# Changing a nanobody against a bacterial DUF2283 domain-containing protein

The starting design is a nanobody (VHH) that sits against a bacterial DUF2283 domain-containing protein using its CDR loops and N-terminus. All structures and outcomes here are computed predictions, untested by experiment.

Target: MKFTYDPEADAAYFRLSKTRPQAAVEVREGVILHVTEHDKIVGIEILDAKSRLPIPALMKSPVADGAHSH

Starting design: QVQLVESGGGLVQAGGSLRLSCAASGRYSSSYPFGWYRQAPGKQRELVAAINRRGGTVYGDFVKGRFTISRGNAKNTVYLQMNSLSVEDTAVYYCAALPSHLYDVEELLYLPFEYWGQGTQVTVSS

Structure prediction before any mutation:
Amino acid sequence: MKFTYDPEADAAYFRLSKTRPQAAVEVREGVILHVTEHDKIVGIEILDAKSRLPIPALMKSPVADGAHSH
Amino acid sequence: QVQLVESGGGLVQAGGSLRLSCAASGRYSSSYPFGWYRQAPGKQRELVAAINRRGGTVYGDFVKGRFTISRGNAKNTVYLQMNSLSVEDTAVYYCAALPSHLYDVEELLYLPFEYWGQGTQVTVSS
């Protein structure tokens, strides 16, 4: 998993796979899933990211993976 | 999330000009790339022009400098200025939007757009 933040656009991106996305689907205002043709989620884009996410903390530490199975 | 409404279609003589407009709604529509597509009877829908958030543009090869895509100051209105029209330009013209700014302007030629308007008819008479 790789996290990037674009301060000009105030947009965050979580890259979940190396596979190139084939489409972008907005599931909530400013929440976009990047998917393949089989609806696998390969990335998550968040707009207004500074107001929604702890950007400083995300920039300093690896984004937690899907957590170890409980 | 985005609704698109086209206007400005109609009947025009060959060699004439027409300006299409697209009004976009939605909280983030000003951040999204827009495109104009067209579909003539019996043909596949094809990209005419696209414009990204920063004003970068691409055009279909058939445009050959005759058409110009542009964006209003508020970035939620998109225009297509069509000059030197010919009968081969007769089609339904659609406004479309892609909910992402992560792609290069050249990638807009190949990516499917998510949001679509109802279309506006352009008819060029000889």

Numbering runs sequentially along each chain, without an antibody scheme, and residues are the nanobody's unless marked as the target's.

In CDR1, Arg27 pairs with target Asp48, Tyr28 lies against target Glu29, Gly30, Leu47 and Asp48, and Tyr32 hydrogen-bonds to target Glu26. CDR2 reaches target Glu8 and Ala9, while CDR3 meets target Pro21 to Ala23, Glu26, His34 and Glu45.

1. What happens with Gly26Ser in CDR1 and Arg54Gly in CDR2? Prediction: The modelled interface deteriorates, so the start remains the working design. Gly26 has no lasting contact, Arg54 forms a salt bridge with target Glu8, and the variant cannot be placed reliably. Losing that charge pair is a plausible cause, but the changes are not tested separately.

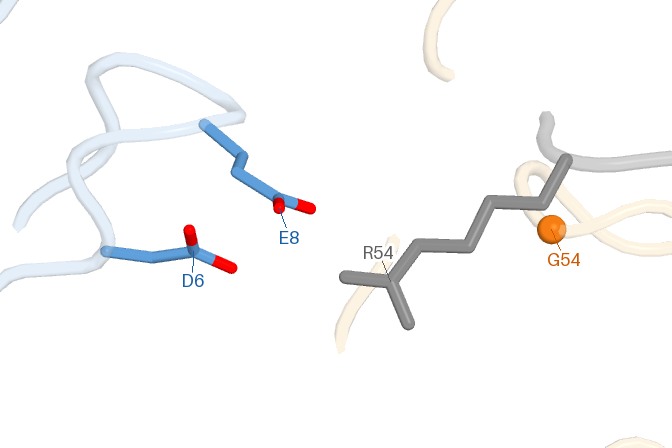
Arg54Gly near target Asp6 and Glu8, with the old side chain gray, the new residue orange and target residues blue. These views use one predicted model apiece and draw its polar contacts as dashes; only those that persist from model to model count as bonds in the text.

2. How does Tyr28Leu in CDR1 fare? Prediction: The modelled interface deteriorates, and Tyr28 stays. Besides packing, the tyrosine hydrogen-bonds to target Asp48 and Arg52. The leucine variant's position is uncertain, so its contacts cannot be read. A branched aliphatic side chain may fit this patch less well than a flat ring.

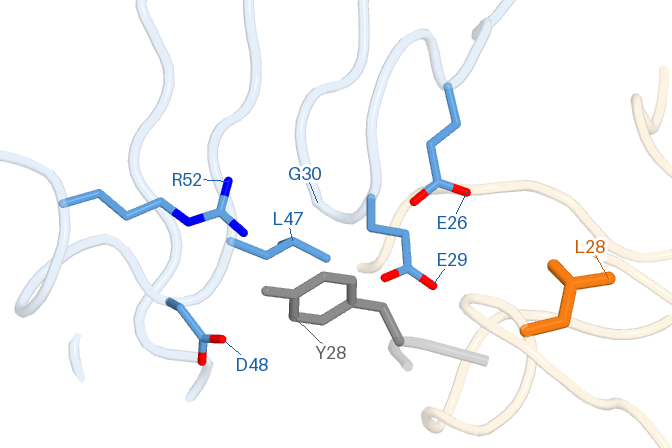
Tyr28Leu overlaid on the earlier pose, with target Glu29, Gly30, Leu47, Asp48 and Arg52.

3. What does Glu114Gln in CDR3 do? Prediction: It improves the modelled interface and enters the working design. Glutamate only grazes target Ala24 and Val25, whereas glutamine rests against target Val25 and Glu26 and hydrogen-bonds to the latter's backbone. Pro99 also reaches target Val25. Removing a negative charge probably eases the approach to this acidic strand.

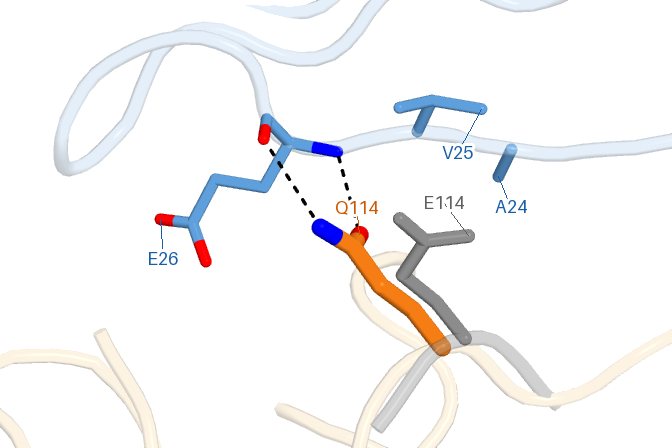
Glu114Gln beside target Ala24, Val25 and Glu26.

4. What follows from Ser31Lys in CDR1 with Tyr103Phe in CDR3? Prediction: The modelled interface improves, and both are kept. Where serine has no regular partner, Lys31 hydrogen-bonds to the backbone of target Ala9. Phe103 gives up tyrosine's hydrogen bond to target His34, but still lies against that residue and target Pro21, and adds target Ala24. Ser100 now hydrogen-bonds to target His34. Lysine's reach and charge may suit the acidic surroundings, though neither change can take the credit alone.

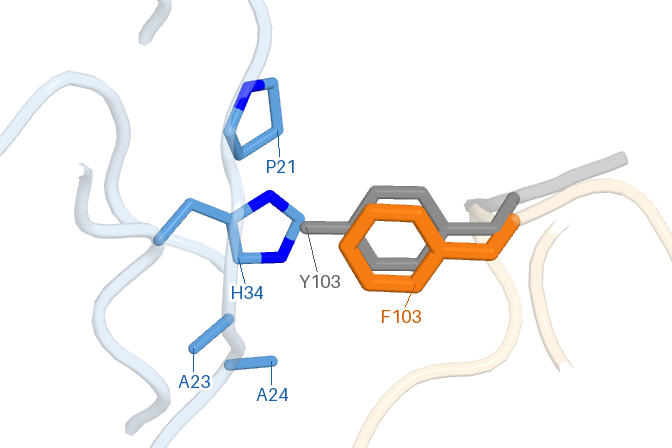
Tyr103Phe among target Pro21, Ala23, Ala24 and His34.

5. How do Phe103Tyr and Gln114His, both in CDR3, affect the design? Prediction: The modelled interface deteriorates sharply, and both are discarded. Tyr103 regains the hydrogen bond to target His34 but leaves target Ala24. His114 touches target Val25 without glutamine's packing and backbone bond at target Glu26. These modest shifts do not explain so large a decline.

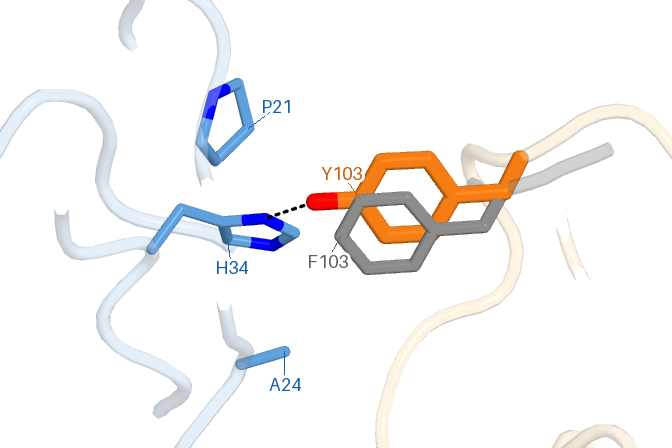
Phe103Tyr with target Pro21, Ala24 and His34.

6. What comes of His101Ala with Tyr110Arg in CDR3? Prediction: Together they improve the modelled interface and join the working design. Ala101 loses histidine's contact with target Ala9 but bonds to target Glu45 through its own backbone. Unlike the unengaged tyrosine, Arg110 hydrogen-bonds to the backbone of target Pro21 and lies against target Arg20, despite their like charges. Arg53 gains a salt bridge to target Asp6, while Ser100 and Leu102 leave target His34. The loops may settle better overall, with each change's share unknown.

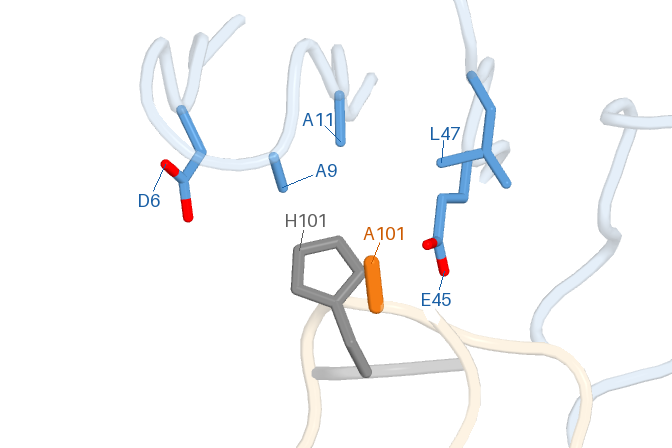
His101Ala near target Asp6, Ala9, Ala11, Glu45 and Leu47.

7. What if CDR3 carries Ser100Gln and Pro112Leu? Prediction: A large deterioration of the modelled interface follows, and neither is kept. In the working design, Ser100 hydrogen-bonds to target Glu45 and Pro112 rests on target Ala23. The variant has no dependable placement. Glutamine may be too long for serine's space, although the leucine could also contribute.

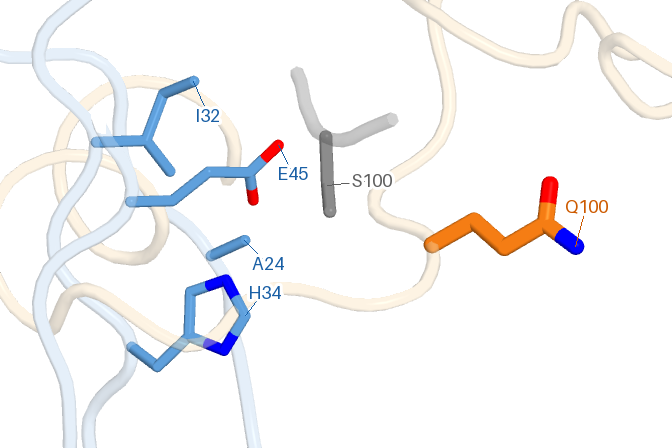
Ser100Gln overlaid on the earlier pose, with target Ala24, Ile32, His34 and Glu45.

8. What is the effect of Arg53Met in CDR2 with Gln114His in CDR3? Prediction: The modelled interface holds about level, and the working design stands. Met53 keeps contact with target Ala9 but cannot form arginine's salt bridges to target Asp6 and Glu8. His114 loses the bond to the backbone of target Glu26 and only brushes the strand. These bonds seem dispensable here, which suggests that shedding the negative charge is what matters in step 3.

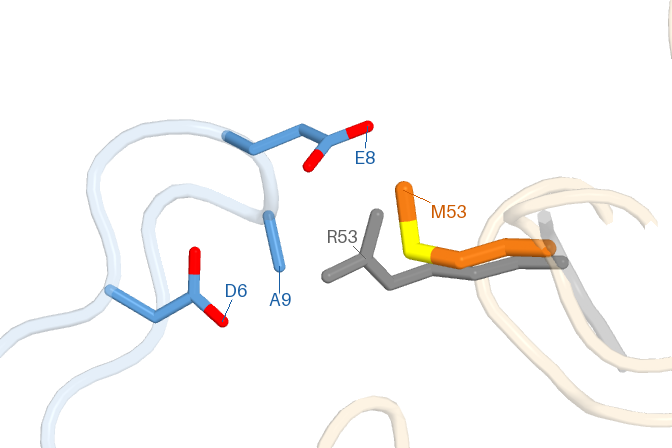
Arg53Met beside target Asp6, Glu8 and Ala9.

9. How does the design respond to Phe103Ser in CDR3? Prediction: There is little difference in the modelled interface, and Phe103 is retained. Serine gives up the ring's contacts with target Pro21 and His34, while Leu102 picks up target Asp6. The ring apparently adds little in this design, even though it touches the target.

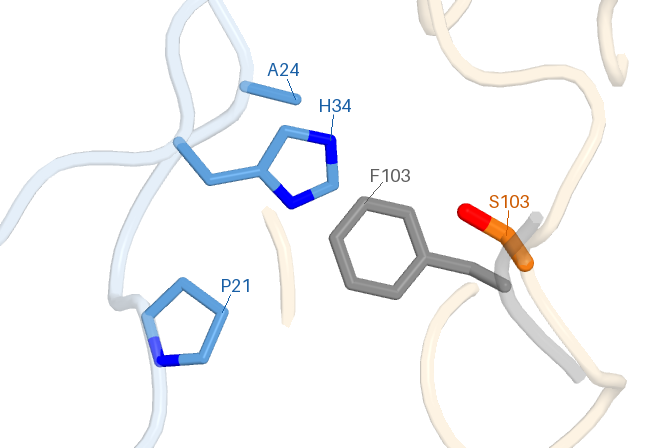
Phe103Ser with target Pro21, Ala24 and His34.

10. What does Pro112Gln in CDR3 bring? Prediction: The modelled interface is essentially unchanged, so proline stays. Packing against target Ala23 gives way to a hydrogen bond between the backbones of Gln112 and target Gln22, and Glu107 loses its salt bridge with target Arg20. Gains and losses may cancel. Since proline appears replaceable, suspicion in step 7 leans toward Ser100Gln.

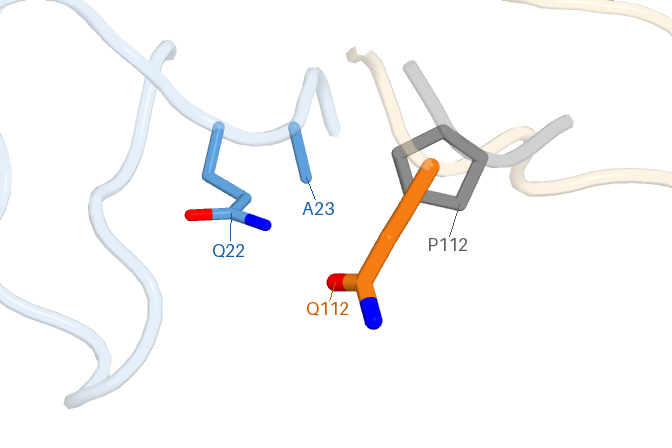
Pro112Gln beside target Gln22 and Ala23.

11. What happens when Tyr28His in CDR1 accompanies Phe103Tyr in CDR3? Prediction: The modelled interface stays much the same, and neither is adopted. His28 preserves tyrosine's packing without its hydrogen bonds to target Asp48 and Arg52. Tyr103 adds a hydrogen bond to target His34 and touches target His70, while Lys31 pairs with target Asp48. Set beside step 2, this suggests that the ring at 28 matters more than the hydroxyl, though the gains could mask a cost.

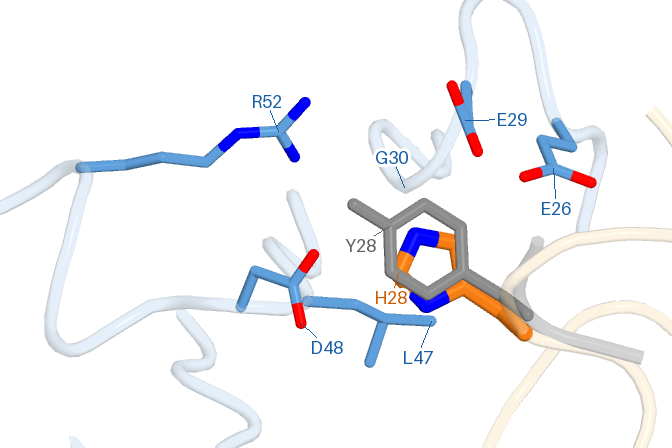
Tyr28His among target Glu29, Gly30, Leu47, Asp48 and Arg52.

12. How do Arg27Asn and Lys31Leu fare in CDR1? Prediction: They leave the modelled interface about level and are not carried forward. Asn27 trades the salt bridge with target Asp48 for a hydrogen bond to target Glu29. Leu31 lies against target Ala9 and Leu47 without lysine's bond to the target backbone. Positive charge seems optional at these positions when other contacts replace it.

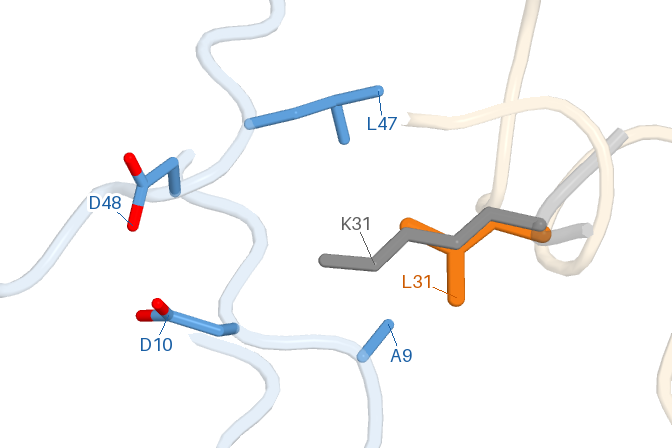
Lys31Leu near target Ala9, Asp10, Leu47 and Asp48.

13. What results from Tyr28Pro in CDR1 with Leu102Val in CDR3? Prediction: The modelled interface deteriorates, and both are dropped. Of tyrosine's partners, Pro28 keeps only target Leu47. The shorter Val102 still touches target Glu45 but no longer reaches target Ala11 or Tyr13. Reduced packing at either position, or both, is the likely cause.

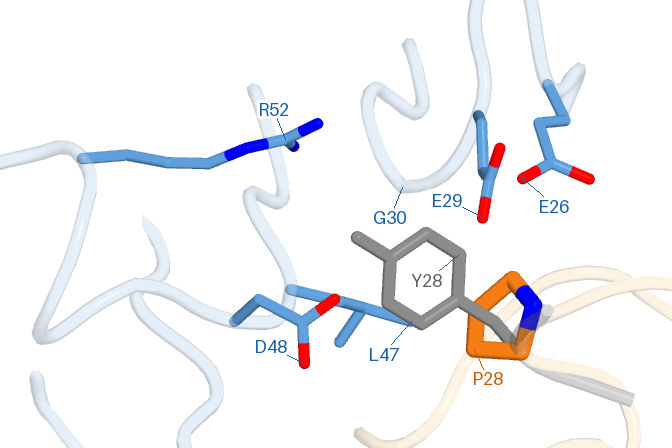
Tyr28Pro with target Glu29, Gly30, Leu47, Asp48 and Arg52.

14. What does Tyr32Asn in CDR1 do? Prediction: With this change the modelled interface deteriorates, so Tyr32 remains. Tyrosine hydrogen-bonds to target Glu26 and lies against target Ile32 and Leu47, while asparagine makes no persistent contact. Tyr28 also loses its bond to target Asp48. Asparagine is probably too short and polar to span both the carboxylate and the hydrophobic patch.

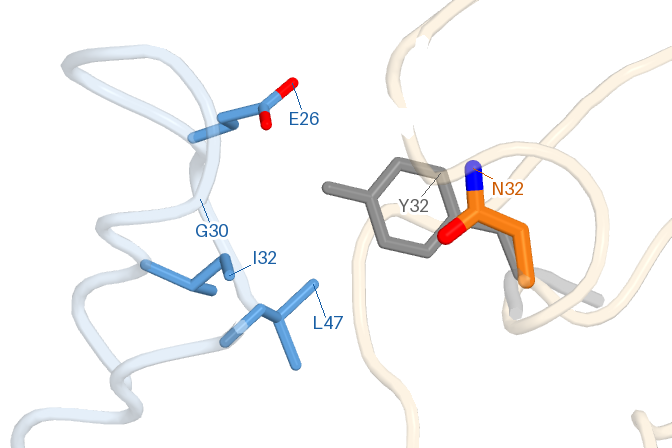
Tyr32Asn near target Glu26, Gly30, Ile32 and Leu47.

15. What about Ser100Tyr with Leu102Pro in CDR3? Prediction: The modelled interface deteriorates greatly, and the working design stands. Tyr100 meets target Ala24 and His34 but lacks serine's bond to target Glu45. Pro102 loses leucine's contacts, and the Ala101 backbone lets go of target Glu45. Bulk at 100 or proline's constrained backbone may pull this stretch out of place.

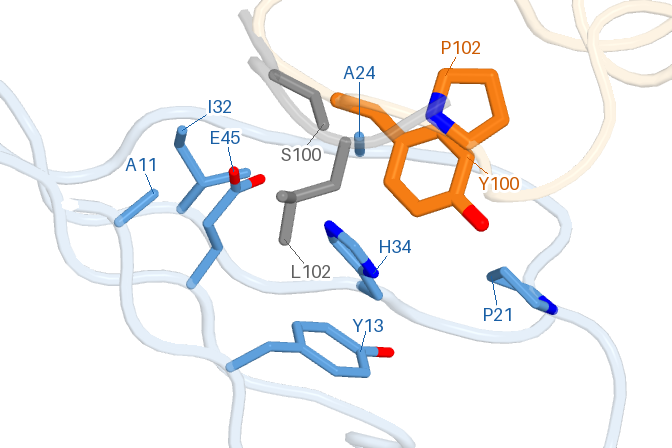
Ser100Tyr and Leu102Pro with target Ala11, Tyr13, Ala24, His34 and Glu45.

16. What follows from Ser100Gly with Leu111Trp in CDR3? Prediction: The modelled interface is roughly unchanged, and neither is kept. Gly100 loses the bond to target Glu45. Where leucine touches target Gln22, Trp111 spreads over target Pro21, Ala23, Ala24 and His34. The broader packing may offset the lost bond, or being small may be what counts at 100.

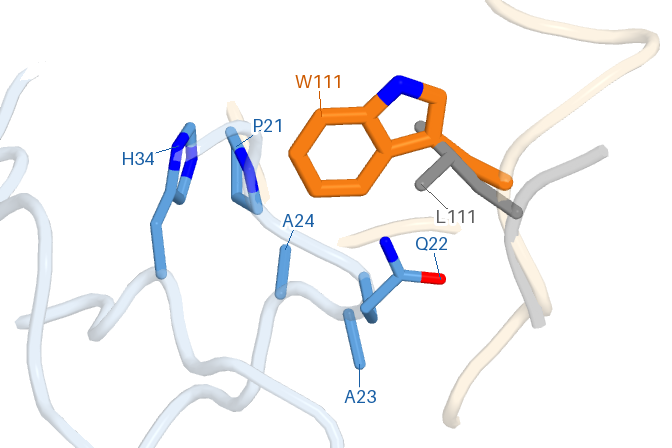
Leu111Trp among target Pro21, Gln22, Ala23, Ala24 and His34.

The best design is the one from step 6, carrying Ser31Lys, His101Ala, Tyr103Phe, Tyr110Arg and Glu114Gln. Its interface is modelled with confidence and is greatly improved over the start.

Final design: QVQLVESGGGLVQAGGSLRLSCAASGRYSSKYPFGWYRQAPGKQRELVAAINRRGGTVYGDFVKGRFTISRGNAKNTVYLQMNSLSVEDTAVYYCAALPSALFDVEELLRLPFQYWGQGTQVTVSS

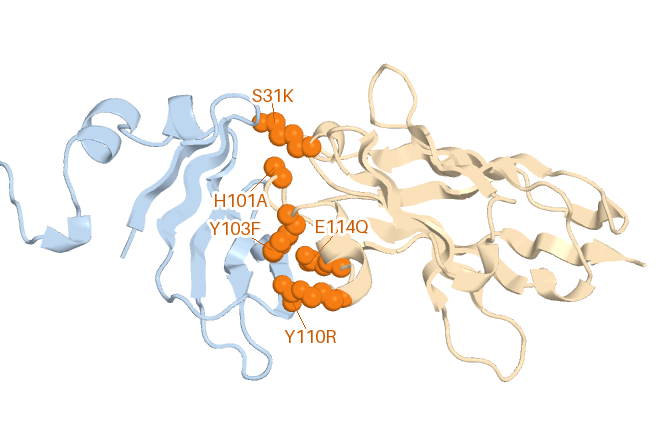
The final complex, with the target pale blue, the nanobody pale orange and side chains that differ from the start as orange spheres.

Against this target, the predictions favor aromatic rings in CDR1 around target Leu47: tyrosine, or perhaps histidine, at 28, and tyrosine at 32 to reach target Glu26. In CDR3 they favor neutral glutamine at 114. Paired changes also point to a small residue at 100 and leucine at 102, keeping the loop against target Glu45, Ala11 and Tyr13. Lys31 with Phe103, and Ala101 with Arg110, are favored as pairs. Positions 27, 31, 53, 103, 111 and 112 tolerate some replacements, mostly tested in combination.

The predictions disfavor leucine at 28, asparagine at 32 and a negative charge at 114. Less certainly, because the changes come in pairs, they also disfavor proline at 28, glycine at 54, bulk at 100, and valine or proline at 102.